The target is a LAGLIDADG homing endonuclease domain-containing protein from the TACK group of archaea, or possibly one domain of that protein.

Target sequence: MKKFSVLDAKKVLYSILNGELDRKKGLEKLASIKTKNKVLKGYIFGVTSILDKKYKRYSFNVDNANLKDLKRLEKIMSELGNNRFLSDFEKGYFLSWKDYLQYILRKLGRGIYNQ

Its binding site spans helices and loops, mixing aromatic and aliphatic side chains with charged ones. We start from a helical minibinder of 94 residues.

Starting sequence: MSEEEKKEIEEEIERELERLKALKKEFYSAFKEAKERGEANPPSSPSIDLLEKIRSSYRKLRKLFSKYGGPDVEPSIEAVAEAVGSELEEIAEE

Predicted starting complex, target first:
Amino acid sequence: MKKFSVLDAKKVLYSILNGELDRKKGLEKLASIKTKNKVLKGYIFGVTSILDKKYKRYSFNVDNANLKDLKRLEKIMSELGNNRFLSDFEKGYFLSWKDYLQYILRKLGRGIYNQ
Amino acid sequence: MSEEEKKEIEEEIERELERLKALKKEFYSAFKEAKERGEANPPSSPSIDLLEKIRSSYRKLRKLFSKYGGPDVEPSIEAVAEAVGSELEEIAEE
């Protein structure tokens, strides 16, 4: 059996955002993952904070952010997610937010923002 | 480098580690307060500036360890990450 990876969690995130996977089913799948990989644990917590209303309190509010602020946040999240001084759990959290912000920025760059 | 220069860099590292701990405590306090209230996190917006300060503090530490440790920086980096800890993981487990 292949181990569940951060890349697999990213695919789940993007599948939910694309409307290809039911949000509740995707979140349940991520919650069922048992791992000792702290980066993956942090990533899943980050995805949960992005997508699960019960966990929005651990998220960043980007609903009204302009393009400049979204780009600023994505740069910060990317740098922190690769920063050697952060704990693995923190790296995973910030990597999930970087991936989410990259998704949003791609949609805005195409001139189509969620409808 | 002299023993005096090493001591000065060590003291600067210690001061910056204390500053980083305080910044992270402040940053995650909003999540901790929101957890206790059971509501969505409205103060996430102030966190952008604080997050930038945290990023800057990590950058400064990287430079200080480069001056101090030379080729053996990686073990020192891991020790710093462990010493600073992850309040976020503690919050997630509560």

Every structure and outcome here is computed, and nothing has been measured. Substitutions are always in the binder, and each mutant is built from and compared with the reference, the best design so far.

## Positions 35 and 38

Problem: Lys35, in helix 1, rests against target Tyr58, and loop residue Gly38 grazes target Arg57. What follows from Lys35 to Met with Gly38 to Thr?

Solution: Predicted affinity decreases. Met35 still meets Tyr58, but Thr38 finds no lasting partner, and binder Leu61 loses target Phe85. Replacing a flexible glycine may strain the loop, though either substitution could be responsible.

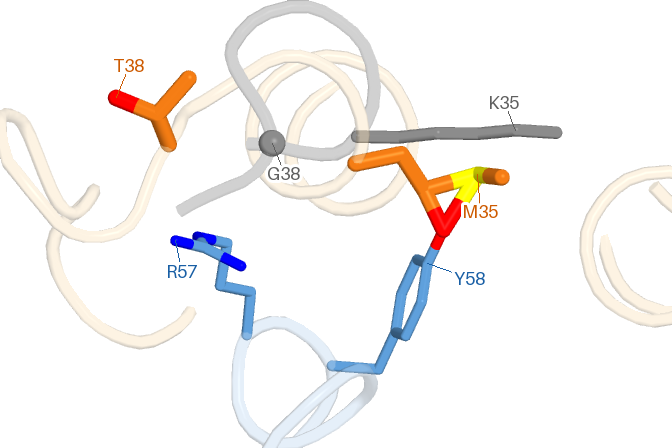
Lys35 to Met and Gly38 to Thr near target Arg57 and Tyr58, with old side chains gray, new ones orange and target residues blue. Dashes in these pictures mark polar contacts in a single prediction; the text counts only contacts that most of the models share.

## Positions 55 and 74

Problem: Arg55, in helix 2, lies against target Ile76 and forms a salt bridge with target Glu79. Glu74, in helix 3, has no stable target contact. How does Arg55 to Lys with Glu74 to Ser fare?

Solution: The calculation strongly disfavors it and yields no reliable complex. Lysine keeps the charge but may not replace arginine's broad, hydrogen-bonding tip. Serine could also weaken helix 3.

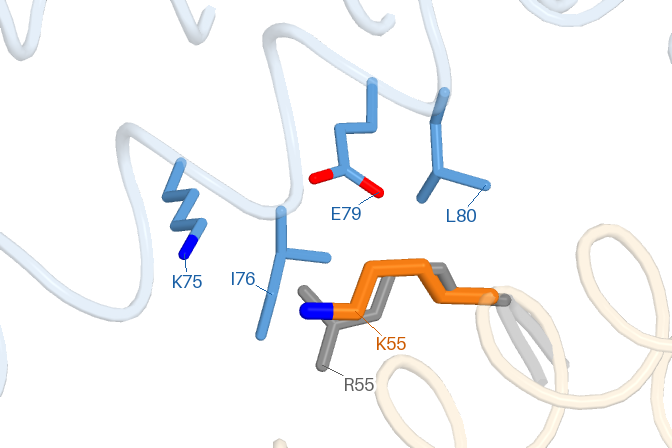
Arg55 to Lys beside target Lys75, Ile76, Glu79 and Leu80.

## Positions 28 and 92

Problem: Tyr28, in helix 1, hydrogen-bonds to target Glu90, while Ala92, in helix 4, touches target Phe45 and Phe89. What do Tyr28 to Phe and Ala92 to Gly do?

Solution: Computed binding goes down sharply, and the binder cannot be placed with confidence. Phenylalanine lacks the hydroxyl for that bond, while glycine removes a methyl group and destabilizes helices. Either loss might suffice.

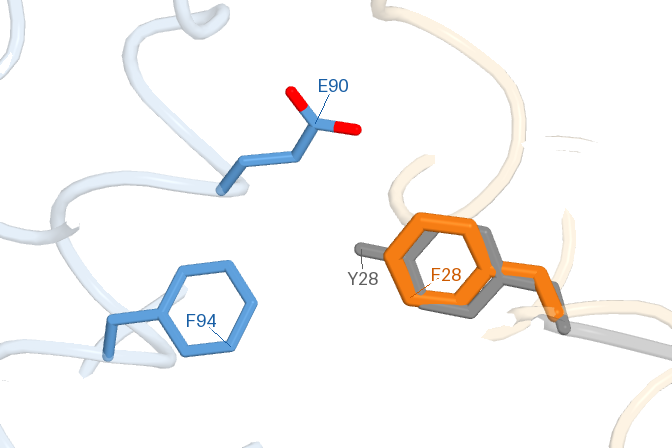
Tyr28 to Phe near target Glu90 and Phe94.

## Positions 40 and 62

Problem: Loop residue Ala40 brushes target Lys56 and Arg57, and Arg62, in helix 2, brushes target Phe85. What happens with Ala40 to Glu and Arg62 to Glu?

Solution: The pair is predicted to be beneficial and becomes the reference. Glu40 makes a backbone hydrogen bond with Arg57, and Glu62 hydrogen-bonds to target Asn83 while leaning on Phe85. Binder Pro42 gains target Ser59, Phe60 and Asn61. Acidic residues plausibly suit these two loops, both of which carry positive charge.

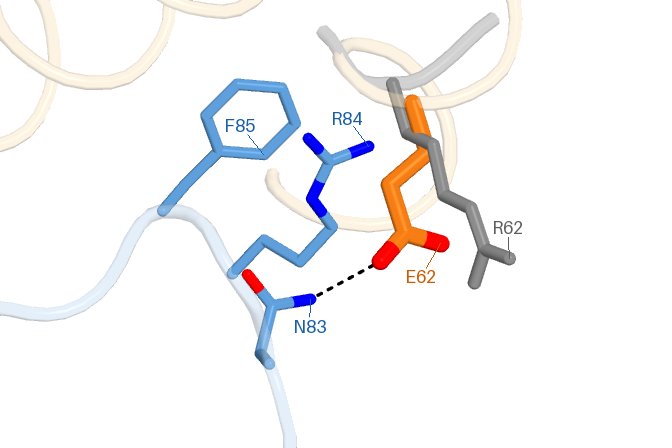
Arg62 to Glu beside target Asn83, Arg84 and Phe85.

## Positions 17 and 48

Problem: Leu17, in helix 1, makes no regular target contact, and Ile48, in helix 2, meets target Asp69 and Arg72. Do Leu17 to Ala and Ile48 to Leu matter?

Solution: Together they are predicted to be neutral, so the reference stays. Ala17 remains off the interface, and Leu48 touches target Arg72 and Leu73. One hydrophobic isomer apparently stands in for the other.

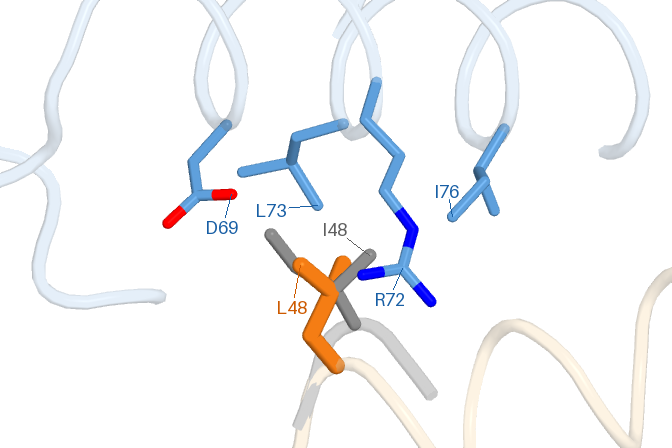
Ile48 to Leu among target Asp69, Arg72, Leu73 and Ile76.

## Positions 61 and 88

Problem: Leu61, in helix 2, contacts target Phe85. Leu88, in helix 4, nestles among target Phe45, Phe89, Glu90 and Tyr93. What comes of Leu61 to Val with Leu88 to Val?

Solution: This mutant is predicted to bind much more weakly. Val61 retains Phe85, but Val88 reaches only Phe89, and binder Glu40 loses its backbone bond. Valine is probably too short for the aromatic cluster, and it suits helices less well at both positions.

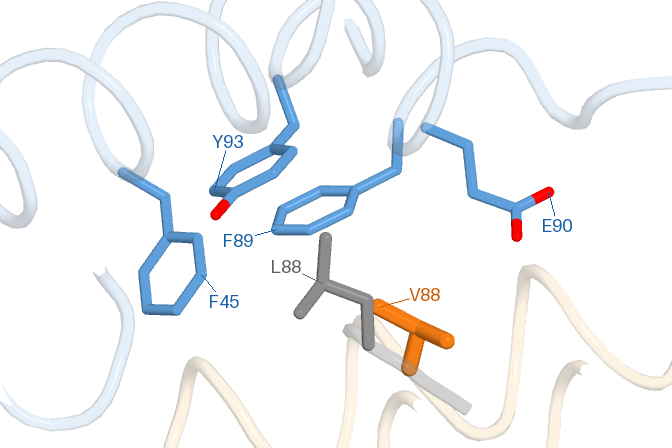
Leu88 to Val facing target Phe45, Phe89, Glu90 and Tyr93.

## Positions 42 and 89

Problem: Loop residue Pro42 lies along target Lys56, Ser59, Phe60 and Asn61. Glu89, in helix 4, touches target Phe89 and pairs with target Lys38. What about Pro42 to Tyr with Glu89 to Val?

Solution: The calculation disfavors them. Tyr42 only skims target Lys56 and Arg57, binder Glu40 loses its backbone bond, and Val89 keeps Phe89 without the salt bridge. A displaced loop and the missing charge may both contribute.

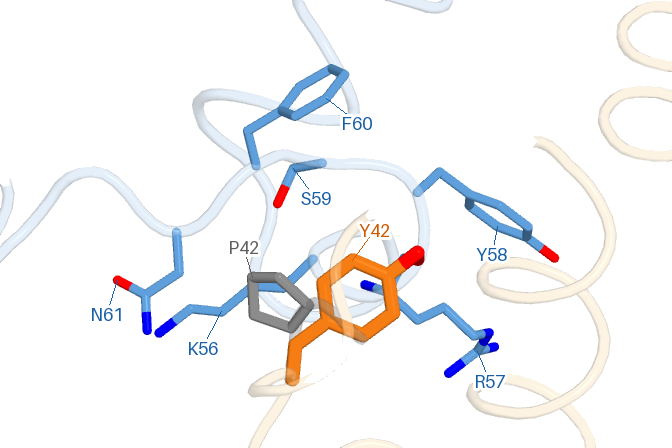
Pro42 to Tyr beside the target loop from Lys56 to Asn61.

## Positions 35 and 41

Problem: Lys35 now has only glancing contact with target Arg57 and Tyr58, as does loop residue Asn41 with target Lys56 and Arg57. Where do Lys35 to Ala and Asn41 to Leu lead?

Solution: Predicted affinity increases greatly, and both substitutions are carried forward. Ala35 sits against Arg57 and Tyr58, with a backbone hydrogen bond to Arg57. Leu41 covers target Phe60 and pairs backbone to backbone with target Ser59 and Asn61. Binder Phe31 gains target Ser59, Phe60 and Tyr93, although Glu40 gives up its bond to Arg57. A small residue at 35 may let helix 1 approach while leucine anchors the rearranged loop, but their shares cannot be separated.

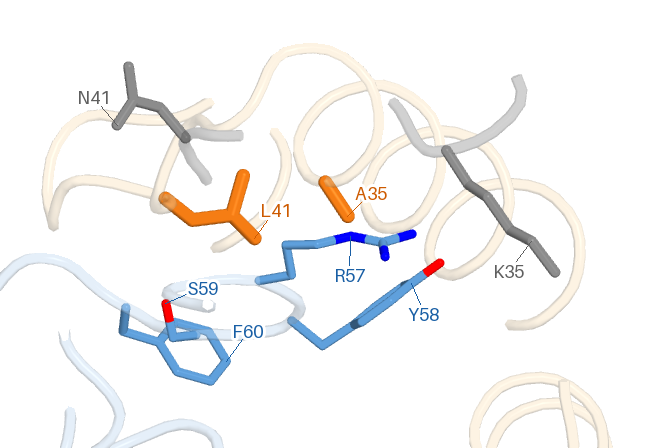
Asn41 to Leu and Lys35 to Ala near target Arg57, Tyr58, Ser59 and Phe60, with the old binder laid onto the new pose.

## Positions 31 and 89

Problem: Phe31, in helix 1, spans target Tyr58, Ser59, Phe60 and Tyr93, while Glu89 still meets target Lys38 and Phe89. How do Phe31 to Leu and Glu89 to Leu compare?

Solution: Computed binding goes down. Leu31 keeps only Tyr58, and Leu89 only Phe89. Leucine seems to supply neither the ring's reach nor the glutamate's charge.

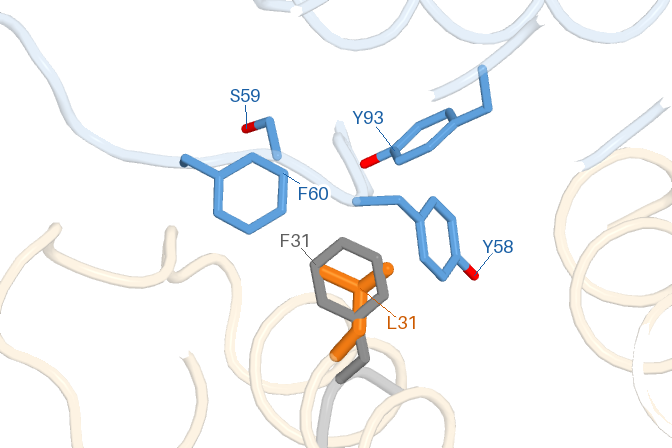
Phe31 to Leu among target Tyr58, Ser59, Phe60 and Tyr93.

## Positions 24 and 27

Problem: In helix 1, Lys24 forms a salt bridge with target Glu90, and Phe27 lightly touches target Phe60. What is the effect of Lys24 to Met with Phe27 to Tyr?

Solution: It is predicted to be highly deleterious. Met24 contacts target Phe94 and Tyr27 settles against Phe60, but the salt bridge is gone and binder Phe31 loses target Ser59 and Tyr93. The new packing apparently cannot repay those losses.

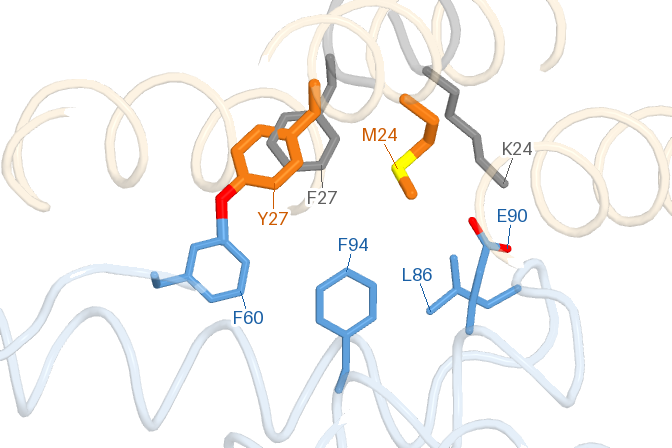
Lys24 to Met and Phe27 to Tyr near target Phe60, Leu86, Glu90 and Phe94.

## Positions 31 and 35

Problem: Phe31 contacts target Tyr58, Ser59, Phe60 and Tyr93, and Ala35 adjoins target Arg57 and Tyr58. What results from Phe31 to Ile with Ala35 to Leu?

Solution: Predicted affinity decreases steeply. Ile31 hardly reaches Tyr58 and Tyr93, while Leu35 trades its partners for target Tyr55. Binder Glu40 also loses target Ser59, Phe60 and Asn61. Less bulk at 31 and more at 35 probably spoil a close fit.

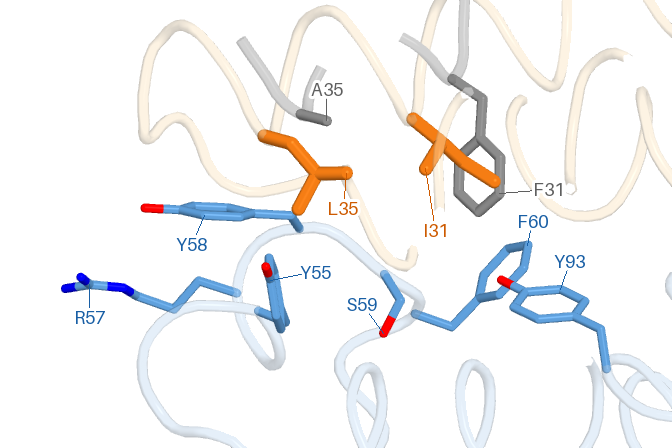
Phe31 to Ile and Ala35 to Leu near target Tyr55, Arg57 through Phe60, and Tyr93.

## Positions 35 and 52

Problem: Ala35 touches target Arg57 and Tyr58, bonding to Arg57 through the backbone. Glu52, in helix 2, pairs with target Arg72 and touches target Ile76. What do you expect from Ala35 to Ile and Glu52 to Ala?

Solution: The mutant is heavily disfavored by the calculation. Ile35 keeps both neighbors but not the hydrogen bond, and binder Phe31 loses target Ser59, Phe60 and Tyr93. Ala52 has no salt bridge and scarcely meets the target. Bulk at 35 may wedge helix 1 away, compounding the lost charge.

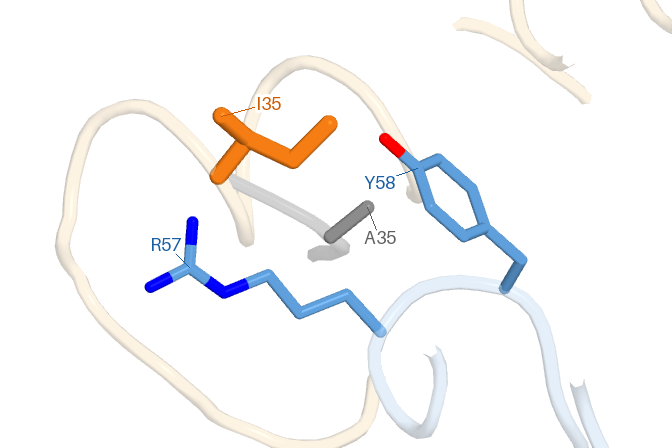
Ala35 to Ile beside target Arg57 and Tyr58.

## Positions 40 and 89

Problem: Glu40 lies against target Lys56, Ser59, Phe60 and Asn61, close to the like charge of target Asp63. Glu89 meets target Lys38 and Phe89. How do Glu40 to Tyr and Glu89 to Gln fare?

Solution: Computed binding goes down substantially. Tyr40 keeps the same packing partners, so its contacts explain little. Gln89 retains Phe89 but loses the salt bridge, as valine and leucine did. That shared loss suggests the charge matters, although Glu89 is never changed alone.

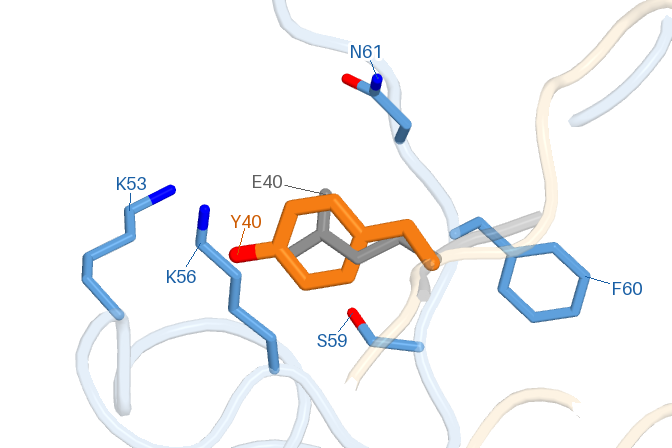
Glu40 to Tyr near target Lys53, Lys56, Ser59, Phe60 and Asn61.

## Positions 87 and 91

Problem: Loop residue Glu87 has no consistent target partner, and Ile91, in helix 4, touches target Tyr58. What happens with Glu87 to Phe and Ile91 to Leu?

Solution: The mutant is predicted to bind more tightly and becomes the reference. Phe87 also lacks a partner, and Leu91 still touches Tyr58. Binder Glu40 leaves target Lys56 and Asp63, perhaps easing repulsion from the latter, but the contacts do not clearly explain the gain.

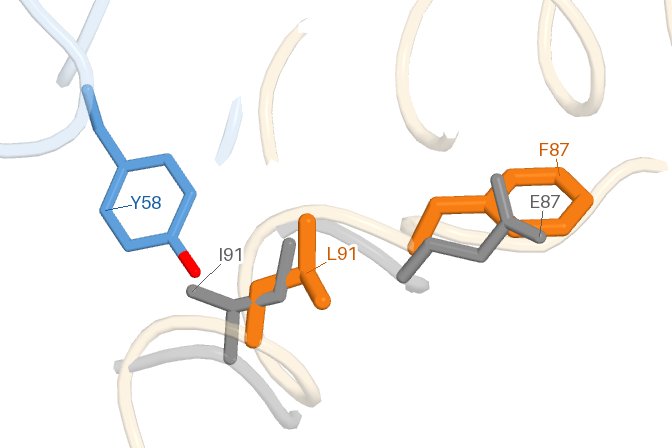
Ile91 to Leu and Glu87 to Phe, shown with target Tyr58.

## Positions 36 and 43

Problem: Glu36, in helix 1, makes no sustained target contact, and loop residue Pro43 meets target Asp69 and Leu73. What do Glu36 to Lys and Pro43 to Leu change?

Solution: Predicted affinity is essentially unchanged, and the reference stands. Lys36 stays unengaged, while Leu43 adds target Asn61, Ala65 and Leu70. The extra packing may be offset by losing proline's rigidity.

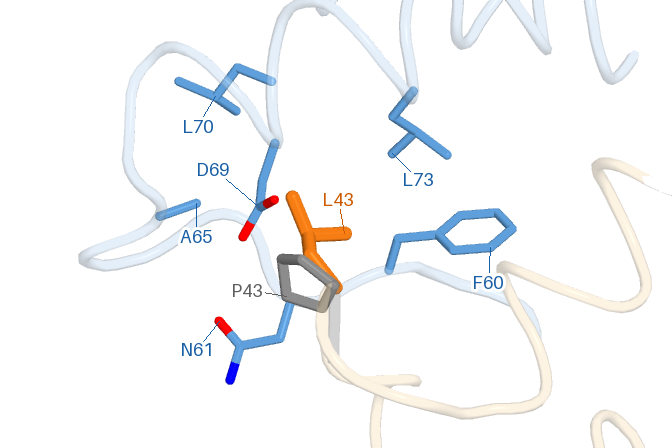
Pro43 to Leu among target Phe60, Asn61, Ala65, Asp69, Leu70 and Leu73.

## Positions 39 and 51

Problem: Loop residue Glu39 grazes target Lys56. Leu51, in helix 2, sits among target Phe60, Ile76, Leu80 and Phe94. What follows from Glu39 to Val with Leu51 to Asn?

Solution: The pair is predicted to be severely deleterious, and no dependable complex emerges. Burying a polar amide in a hydrophobic patch is the likelier cause, though Val39 may contribute.

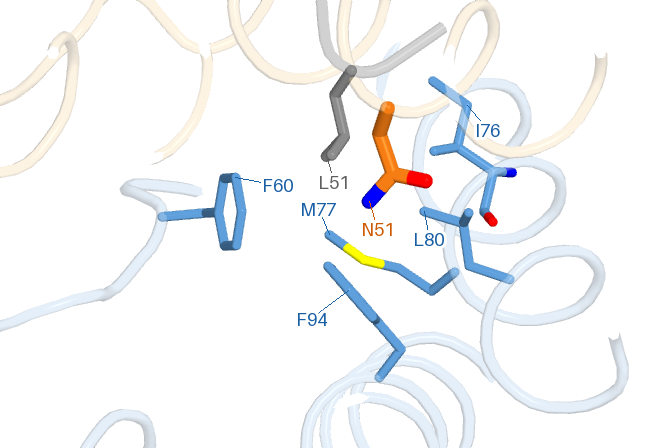
Leu51 to Asn, laid onto the reference pose, near target Phe60, Ile76, Met77, Leu80 and Phe94.

## Positions 31 and 48

Problem: Phe31 still spans target Tyr58, Ser59, Phe60 and Tyr93, while Ile48 now contacts target Phe60 and Leu73. What about Phe31 to Met with Ile48 to Leu?

Solution: The mutant is predicted to bind more weakly. Met31 holds only Tyr58, and Leu48 meets target Arg72, Leu73 and Ile76. Leu48 appeared in a neutral mutant earlier, albeit in another background, so the missing ring is the stronger suspect.

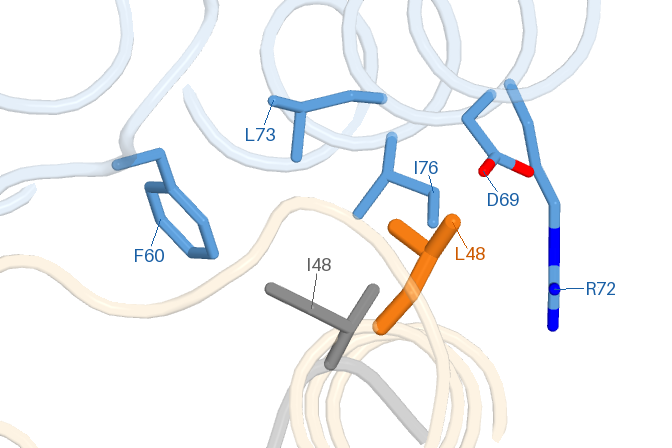
Ile48 to Leu near target Phe60, Asp69, Arg72, Leu73 and Ile76.

## Positions 42 and 43

Problem: Pro42 now only brushes target Asn61, and Pro43 rests against target Asp69 and Leu73. How does the loop respond to Pro42 to Arg with Pro43 to Leu?

Solution: Computed binding stays about level, and neither substitution is kept. Arg42 remains marginal, Leu43 adds target Leu70, and binder Glu40 gains a hydrogen bond to Asn61. With Leu41 in place, the loop seems not to need these prolines.

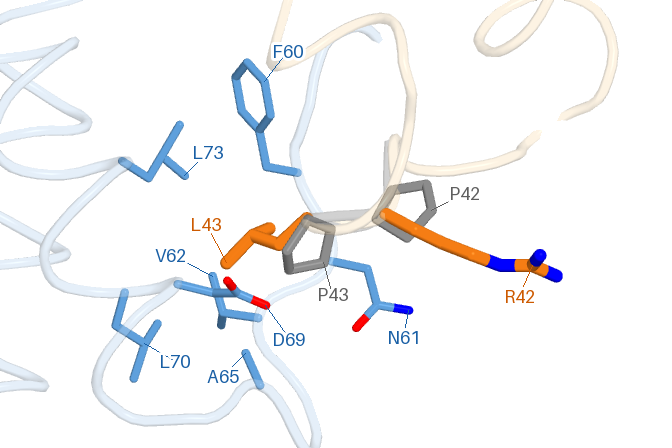
Pro43 to Leu and Pro42 to Arg near target Phe60, Asn61, Val62, Ala65, Asp69, Leu70 and Leu73.

## What the target asks of a binder

The best design combines Lys35 to Ala, Ala40 to Glu, Asn41 to Leu, Arg62 to Glu, Glu87 to Phe and Ile91 to Leu. It is predicted to bind far more tightly than the start, with a confidently modelled interface.

Final sequence: MSEEEKKEIEEEIERELERLKALKKEFYSAFKEAAERGEELPPSSPSIDLLEKIRSSYRKLEKLFSKYGGPDVEPSIEAVAEAVGSFLEELAEE

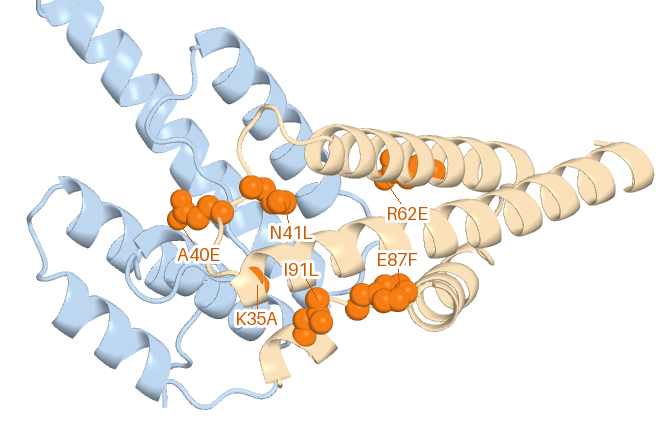
The final complex, with the target pale blue, the binder pale orange and side chains that differ from the start as orange spheres.

Because substitutions come in pairs, preferences at single positions are inferences. The predictions favor a close fit to the target loop from Arg57 to Asn61, with an aromatic ring at binder position 31, a small residue at 35, glutamate at 40, and leucine at 41 alongside backbone hydrogen bonds.

They also favor leucine at binder position 51, facing target Phe60, Ile76, Leu80 and Phe94, and at 88, facing target Phe45, Phe89 and Tyr93 with help from binder Ala92. Binder Tyr58, Leu61, Phe65, Ile77 and Val80 surround target Phe85, though of these only Leu61 is varied.

Around this packing, the calculation prefers matched polar partners: binder Lys24 and Tyr28 for target Glu90, binder Glu52 for target Arg72, binder Arg55 for target Glu79, binder Glu62 for target Asn83, and binder Glu89 for target Lys38. Binder positions 17, 36 and 43 appear tolerant. The predictions advise against losing the ring at 31, adding bulk at 35, making 51 polar, shortening 88 or removing these salt bridges.